# Mutating an antibody Fv against a bacterial globin

The target was a globin from the Terrabacteria group.

Target sequence: MEQTLYDQVGGEPFFEKLVAAFYVAIEQDELLRPMYPEDLEDSKRTMVLFLSQYWGGPTTYMQERGHPRLRMRHAPFRITKMARDHWMIAMSSALESVRSELTVDQFEEMTAYFEMAAHQMRNV

Starting Fv, each chain numbered sequentially: VH: EVQLVQSGAEVKKPGESLNISCKASGYSFANHYIAWVRQLPGKGLEWMGIIYPGDSDIRYSPSFQGQVTISADKSISTAYLQWRSLKASDSAVYYCARQPWIVRLMLLWGRGTLVTVSS VL: QSVLTQPPSVSGAPGQRVTISCAGSSSNLGERNVVYWYQQLPGTAPKLLIYGNDERASGVPDRFSGSKSGTSASLAITGLQAEDEADYYCQSSDSSNPSDAVFGTGTKVTVL

All structures and binding outcomes described here were predicted by computation rather than measured.

## 1. Heavy-chain position 52

Relative to the starting design, arginine in place of heavy-chain Tyr52 was predicted to bind far worse. This CDR-H2 tyrosine had rested against the target's His119, and the mutant could not be placed reliably. A flexible, charged side chain was presumably a poor substitute for the ring.

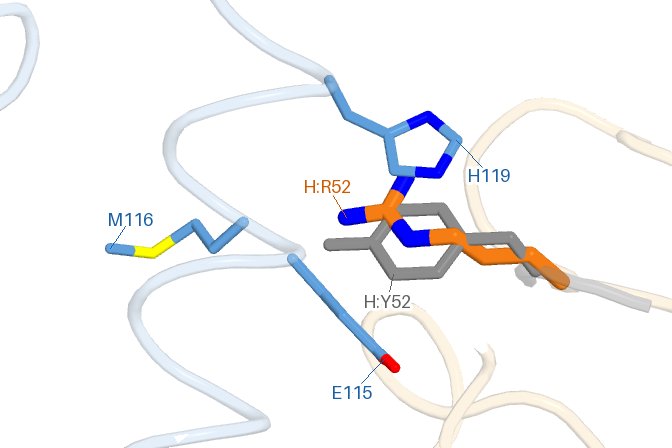
Arginine (orange) in place of heavy-chain Tyr52 (gray), with target Glu115, Met116 and His119 (blue). Only one of the repeated predictions is pictured each time, with dashes for its possible hydrogen bonds; a bond that most other predictions lack is treated as absent in the text.

## 2. Heavy-chain position 98 and light-chain position 34

Asparagine in place of heavy-chain Arg98 was tested with arginine in place of light-chain Val34, and predicted binding worsened sharply. Arg98, in CDR-H3, had formed a salt bridge with target Glu108, which neutral asparagine cannot reproduce. Val34, in CDR-L1, had touched target Glu96. No dependable pose emerged, and the two effects could not be separated.

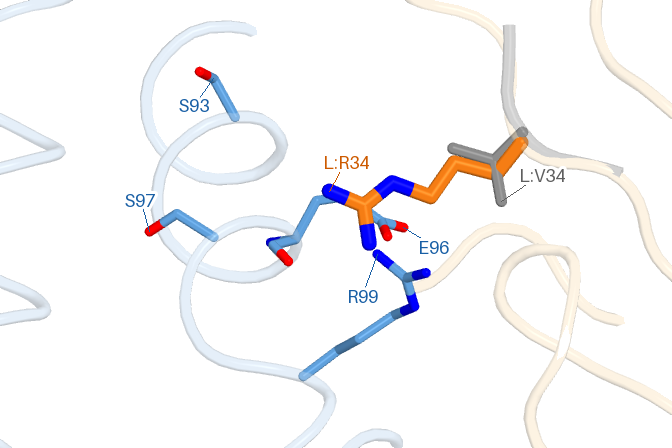
Arginine in place of light-chain Val34, overlaid on the earlier pose near target Glu96 and Arg99.

## 3. Heavy-chain position 52

Introducing glutamine in place of heavy-chain Tyr52 greatly lowered the predicted affinity and left the binding orientation uncertain. Glutamine is neutral, so arginine's charge could not be the whole difficulty at this position. Both residues lacked the flat surface that tyrosine had offered target His119.

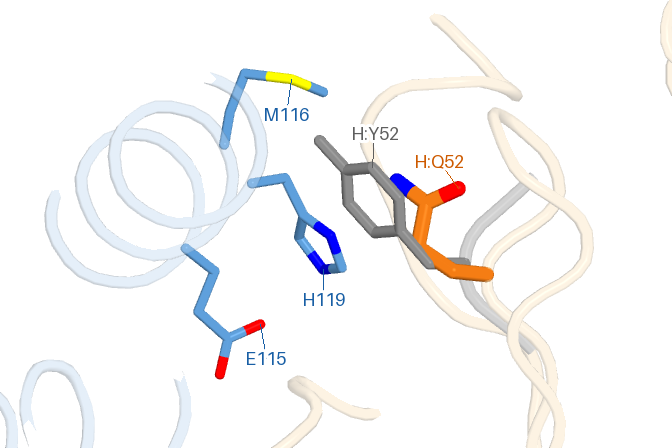
Glutamine in place of heavy-chain Tyr52, with target Glu115, Met116 and His119.

## 4. Heavy-chain positions 103 and 107

The effect of arginine in place of heavy-chain Val103, together with threonine in place of heavy-chain Leu107, was to weaken modelled binding severely. In CDR-H3, Val103 had lain against target Phe107 and Thr111, and Leu107 against target Val104 and Glu108. Both mutations put polar groups on a largely nonpolar patch, and either could account for the lack of a settled pose.

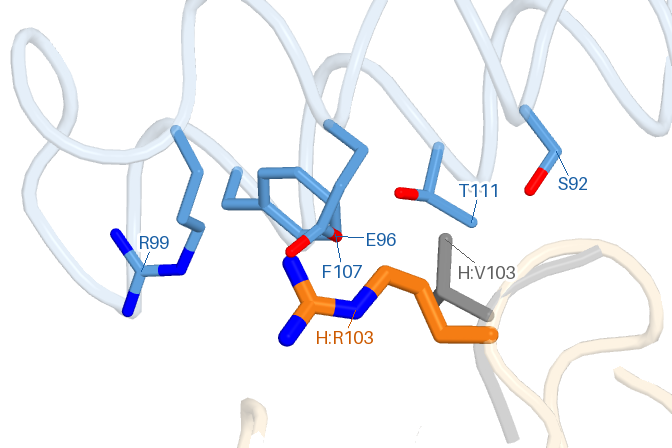
Arginine in place of heavy-chain Val103, with target Glu96, Arg99, Phe107 and Thr111.

## 5. Heavy-chain position 57

Tyrosine in place of heavy-chain Asp57 was predicted to disfavor complex formation strongly. This CDR-H2 aspartate had bridged to target Lys81 and Arg84 while touching His119. Exchanging its compact negative charge for a bulky neutral ring plausibly explained why no convincing complex was found.

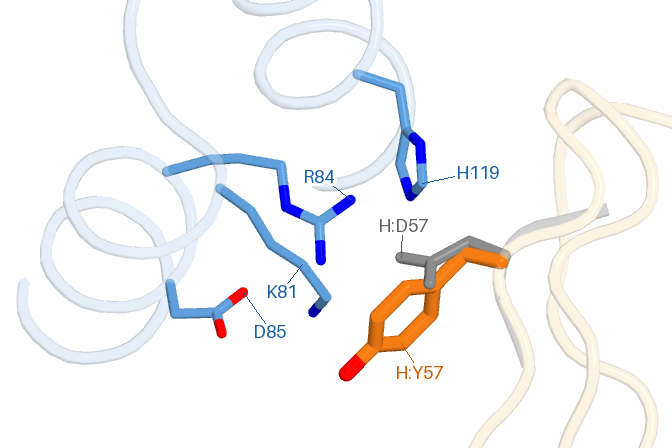
Tyrosine in place of heavy-chain Asp57, overlaid on the earlier pose near target Lys81, Arg84 and His119.

## 6. Light-chain positions 34 and 55

Compared with the working design, still the starting Fv, isoleucine in place of light-chain Val34 with tyrosine in place of light-chain Glu55 was expected to bind far worse. Val34 had contacted target Glu96, while Glu55, in CDR-L2, had only grazed target Arg99 and Ser100. These modest contacts did not explain why the pose became unreliable, and neither mutation was tested alone.

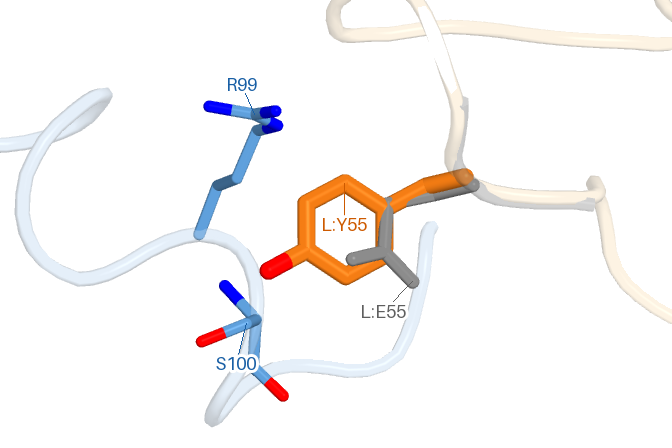
Tyrosine in place of light-chain Glu55, overlaid on the earlier pose near target Arg99 and Ser100.

## 7. Heavy-chain position 52

With isoleucine in place of heavy-chain Tyr52, computed binding deteriorated greatly, and the Fv found no well-defined position. Charged, polar and aliphatic replacements had now fared alike. This suggested that the site beside target His119 called for tyrosine's shape, and that hydrophobicity alone was insufficient.

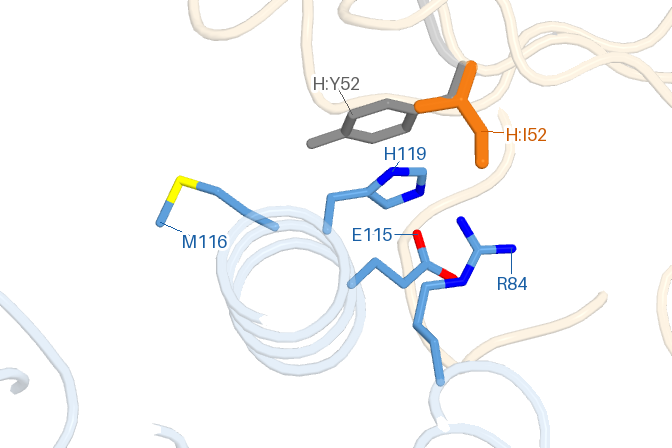
Isoleucine in place of heavy-chain Tyr52, overlaid on the earlier pose near target Met116 and His119.

## 8. Heavy-chain position 33

Putting arginine in place of heavy-chain Tyr33 reduced the predicted affinity sharply. This CDR-H1 tyrosine had lain against target Glu115 and His119 and hydrogen-bonded to the histidine. Arginine might in principle pair with the glutamate, but no trustworthy pose resulted, suggesting that the ring and its hydrogen bond mattered more.

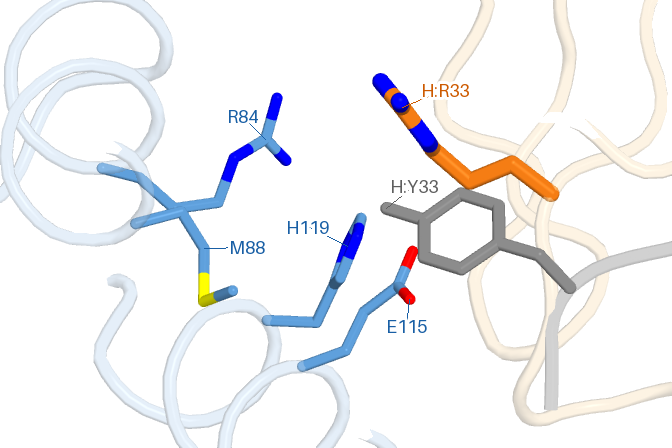
Arginine in place of heavy-chain Tyr33, with target Met88, Glu115 and His119.

## 9. Heavy-chain position 98

Tyrosine in place of heavy-chain Arg98 greatly weakened modelled binding and left the complex poorly defined. Like asparagine in trial 2, it removed the positive partner of target Glu108. This time the position was changed alone, which strengthened the inference that the salt bridge was important.

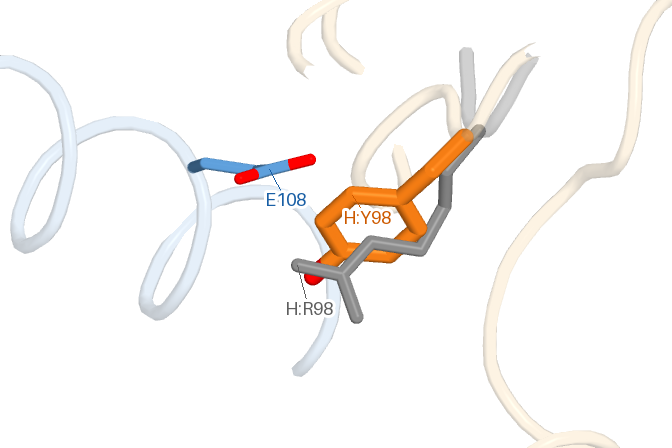
Tyrosine in place of heavy-chain Arg98, overlaid on the earlier pose near target Glu108.

## 10. Light-chain position 51

Arginine in place of light-chain Tyr51 was predicted to make complex formation far less favorable. Although a framework residue, the tyrosine had covered target Val104 and hydrogen-bonded to the backbone of target Leu102 and Val104. The mutant could not be positioned with confidence, perhaps because arginine reproduced neither role well.

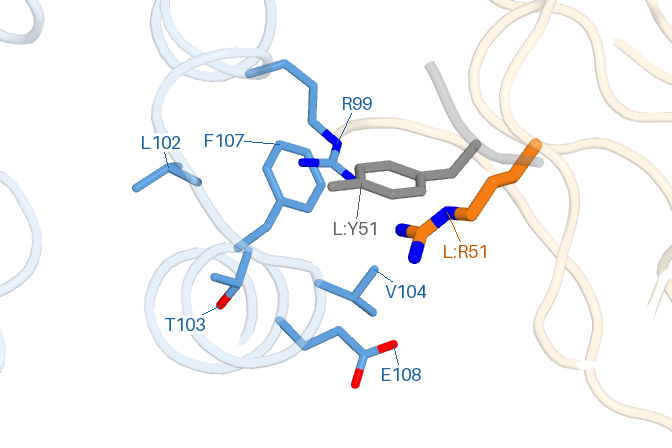
Arginine in place of light-chain Tyr51, with target Arg99, Leu102 and Val104.

## 11. Heavy-chain positions 100 and 102

Relative to the working design, alanine in place of heavy-chain Pro100 with methionine in place of heavy-chain Ile102 was predicted to bind better. Both were carried forward.

Within CDR-H3, alanine kept proline's contact with target Thr111. Methionine retained isoleucine's contacts with target Met88, Met91, Ser92, Thr111 and Glu115, including backbone hydrogen bonds to Ser92 and Glu115, and also reached Phe114. Elsewhere, light-chain Glu55 settled against target Arg99. The longer, unbranched methionine may have filled the pocket between helices more fully, but this trial could not divide the credit.

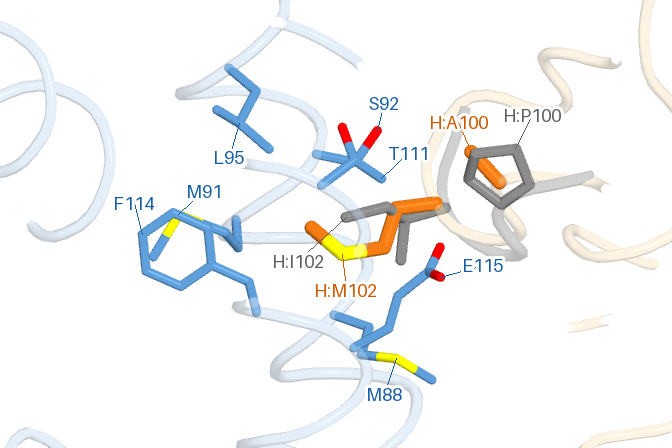
Methionine in place of heavy-chain Ile102 and alanine in place of heavy-chain Pro100, with target Met88, Met91, Thr111 and Phe114.

## 12. Light-chain position 52

For phenylalanine in place of light-chain Gly52, the prediction was that binding worsened. This CDR-L2 glycine had made a backbone hydrogen bond to target Arg99. The new ring touched target Arg99 and Phe107, but that bond disappeared, as did the contact from light-chain Glu55.

Heavy-chain Asp55 also moved against target His119, and heavy-chain Arg59 approached the like charges of target Lys81 and Arg84. The added bulk apparently did not repay the lost hydrogen bond.

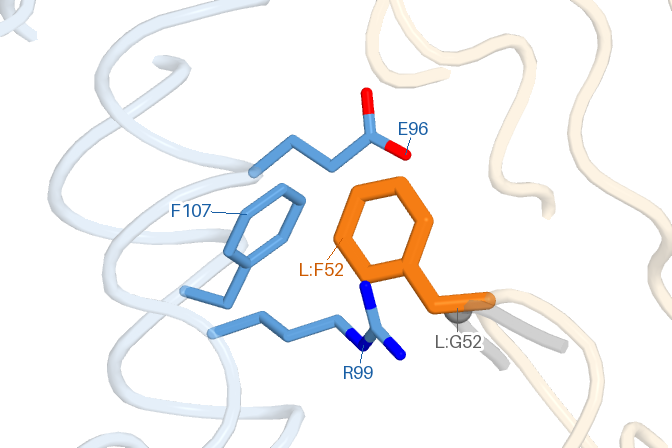
Phenylalanine in place of light-chain Gly52, with target Glu96, Arg99 and Phe107.

## 13. Light-chain position 95

Introducing isoleucine in place of light-chain Ser95 raised the predicted affinity, and the mutation joined the working design. Neither residue touched the target consistently from this CDR-L3 position, so direct contacts did not explain the gain.

Target Arg99 lost its salt bridge with light-chain Asp54 and its contact with light-chain Glu55. Heavy-chain Asp55 and Arg59 made the same new approaches as in trial 12, so those shifts evidently did not decide either outcome.

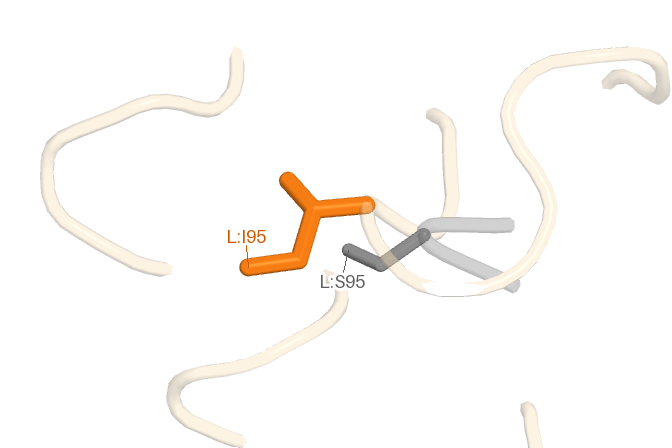
Isoleucine in place of light-chain Ser95, with no target residue near enough to be drawn.

## 14. Light-chain position 51

Aspartate in place of light-chain Tyr51 weakened computed binding severely. By this stage the tyrosine lay against target Arg99 and Val104. Aspartate still touched Val104 and formed a salt bridge with Arg99, but the backbone hydrogen bond from light-chain Gly52 to Arg99 was lost. Since both charges had fared badly here, the site probably favored a broad, neutral ring.

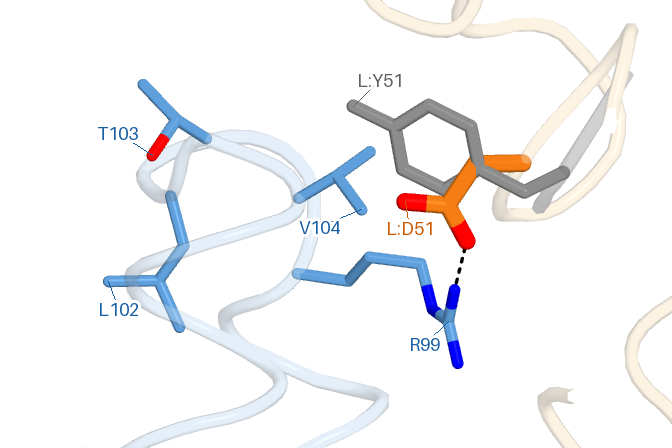
Aspartate in place of light-chain Tyr51, with target Arg99, Leu102 and Val104.

## 15. Heavy-chain position 102

Leucine in place of heavy-chain Met102 was expected to disfavor complex formation. It preserved the backbone hydrogen bonds and most contacts, but no longer reached target Met91. Meanwhile, target Thr111 lost heavy-chain Ala100 as a partner and gained heavy-chain Val103. Of the three residues tried here, only methionine touched both target Met91 and Phe114, suggesting that its reach and flexibility suited the pocket.

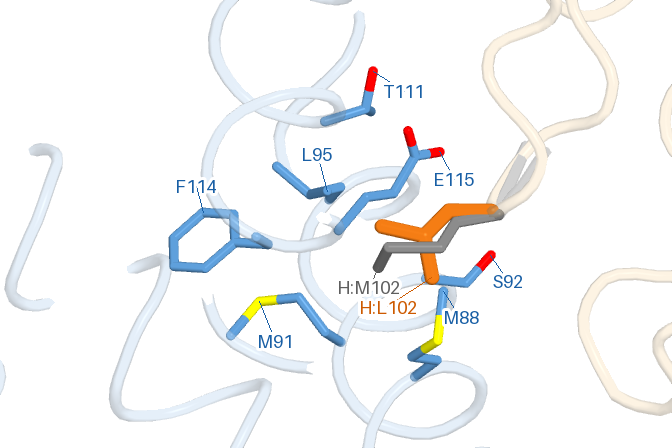
Leucine in place of heavy-chain Met102, with target Met88, Met91, Thr111 and Phe114.

## 16. Light-chain position 98

Against the working design, leucine in place of light-chain Pro98 was predicted to bind better, and it was retained. This CDR-L3 proline had touched only target Ile89, whereas leucine also covered Asp85 and Met88, probably burying more nonpolar surface. Heavy-chain Leu105 gained a contact with target Glu108, and heavy-chain Val103 met target Thr111 as heavy-chain Met102 drew away from it.

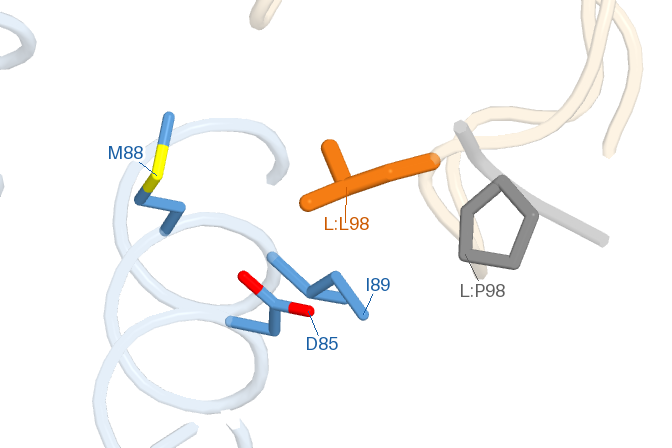
Leucine in place of light-chain Pro98, with target Asp85, Met88 and Ile89.

## The resulting design

The best design overall carried heavy-chain Ala100 and Met102 with light-chain Ile95 and Leu98. It was predicted to bind far better than the starting Fv, through a confidently modelled interface in which light-chain Ile95 now touched target Glu96.

Final sequence: VH: EVQLVQSGAEVKKPGESLNISCKASGYSFANHYIAWVRQLPGKGLEWMGIIYPGDSDIRYSPSFQGQVTISADKSISTAYLQWRSLKASDSAVYYCARQAWMVRLMLLWGRGTLVTVSS VL: QSVLTQPPSVSGAPGQRVTISCAGSSSNLGERNVVYWYQQLPGTAPKLLIYGNDERASGVPDRFSGSKSGTSASLAITGLQAEDEADYYCQSSDISNLSDAVFGTGTKVTVL

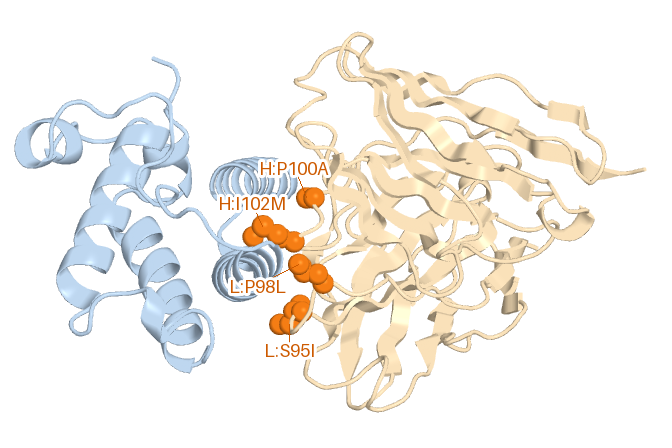
The final complex, with the target in pale blue, the Fv in pale orange and the mutated side chains as orange spheres.

## What the predictions favored

At the center, the predictions favored uncharged, hydrophobic side chains: a long, flexible methionine at heavy-chain 102 reaching target Met91 and Phe114, and leucine at light-chain 98 over target Met88 and Ile89. Heavy-chain Val103 and Leu107 covered the patch around target Phe107 and Val104, though they were only tested together. Isoleucine was preferred to serine at light-chain 95, for unclear reasons.

Around this core, the predictions favored tyrosines at heavy-chain 33 and 52 beside target His119, and at light-chain 51 over target Val104. They also favored an acid at heavy-chain 57 facing target Lys81 and Arg84, a base at heavy-chain 98 facing target Glu108, and glycine at light-chain 52 bonding to target Arg99.

The changes to avoid were replacing those tyrosines with nonaromatic residues, removing either charge, adding bulk at light-chain 52 and making the hydrophobic center more polar.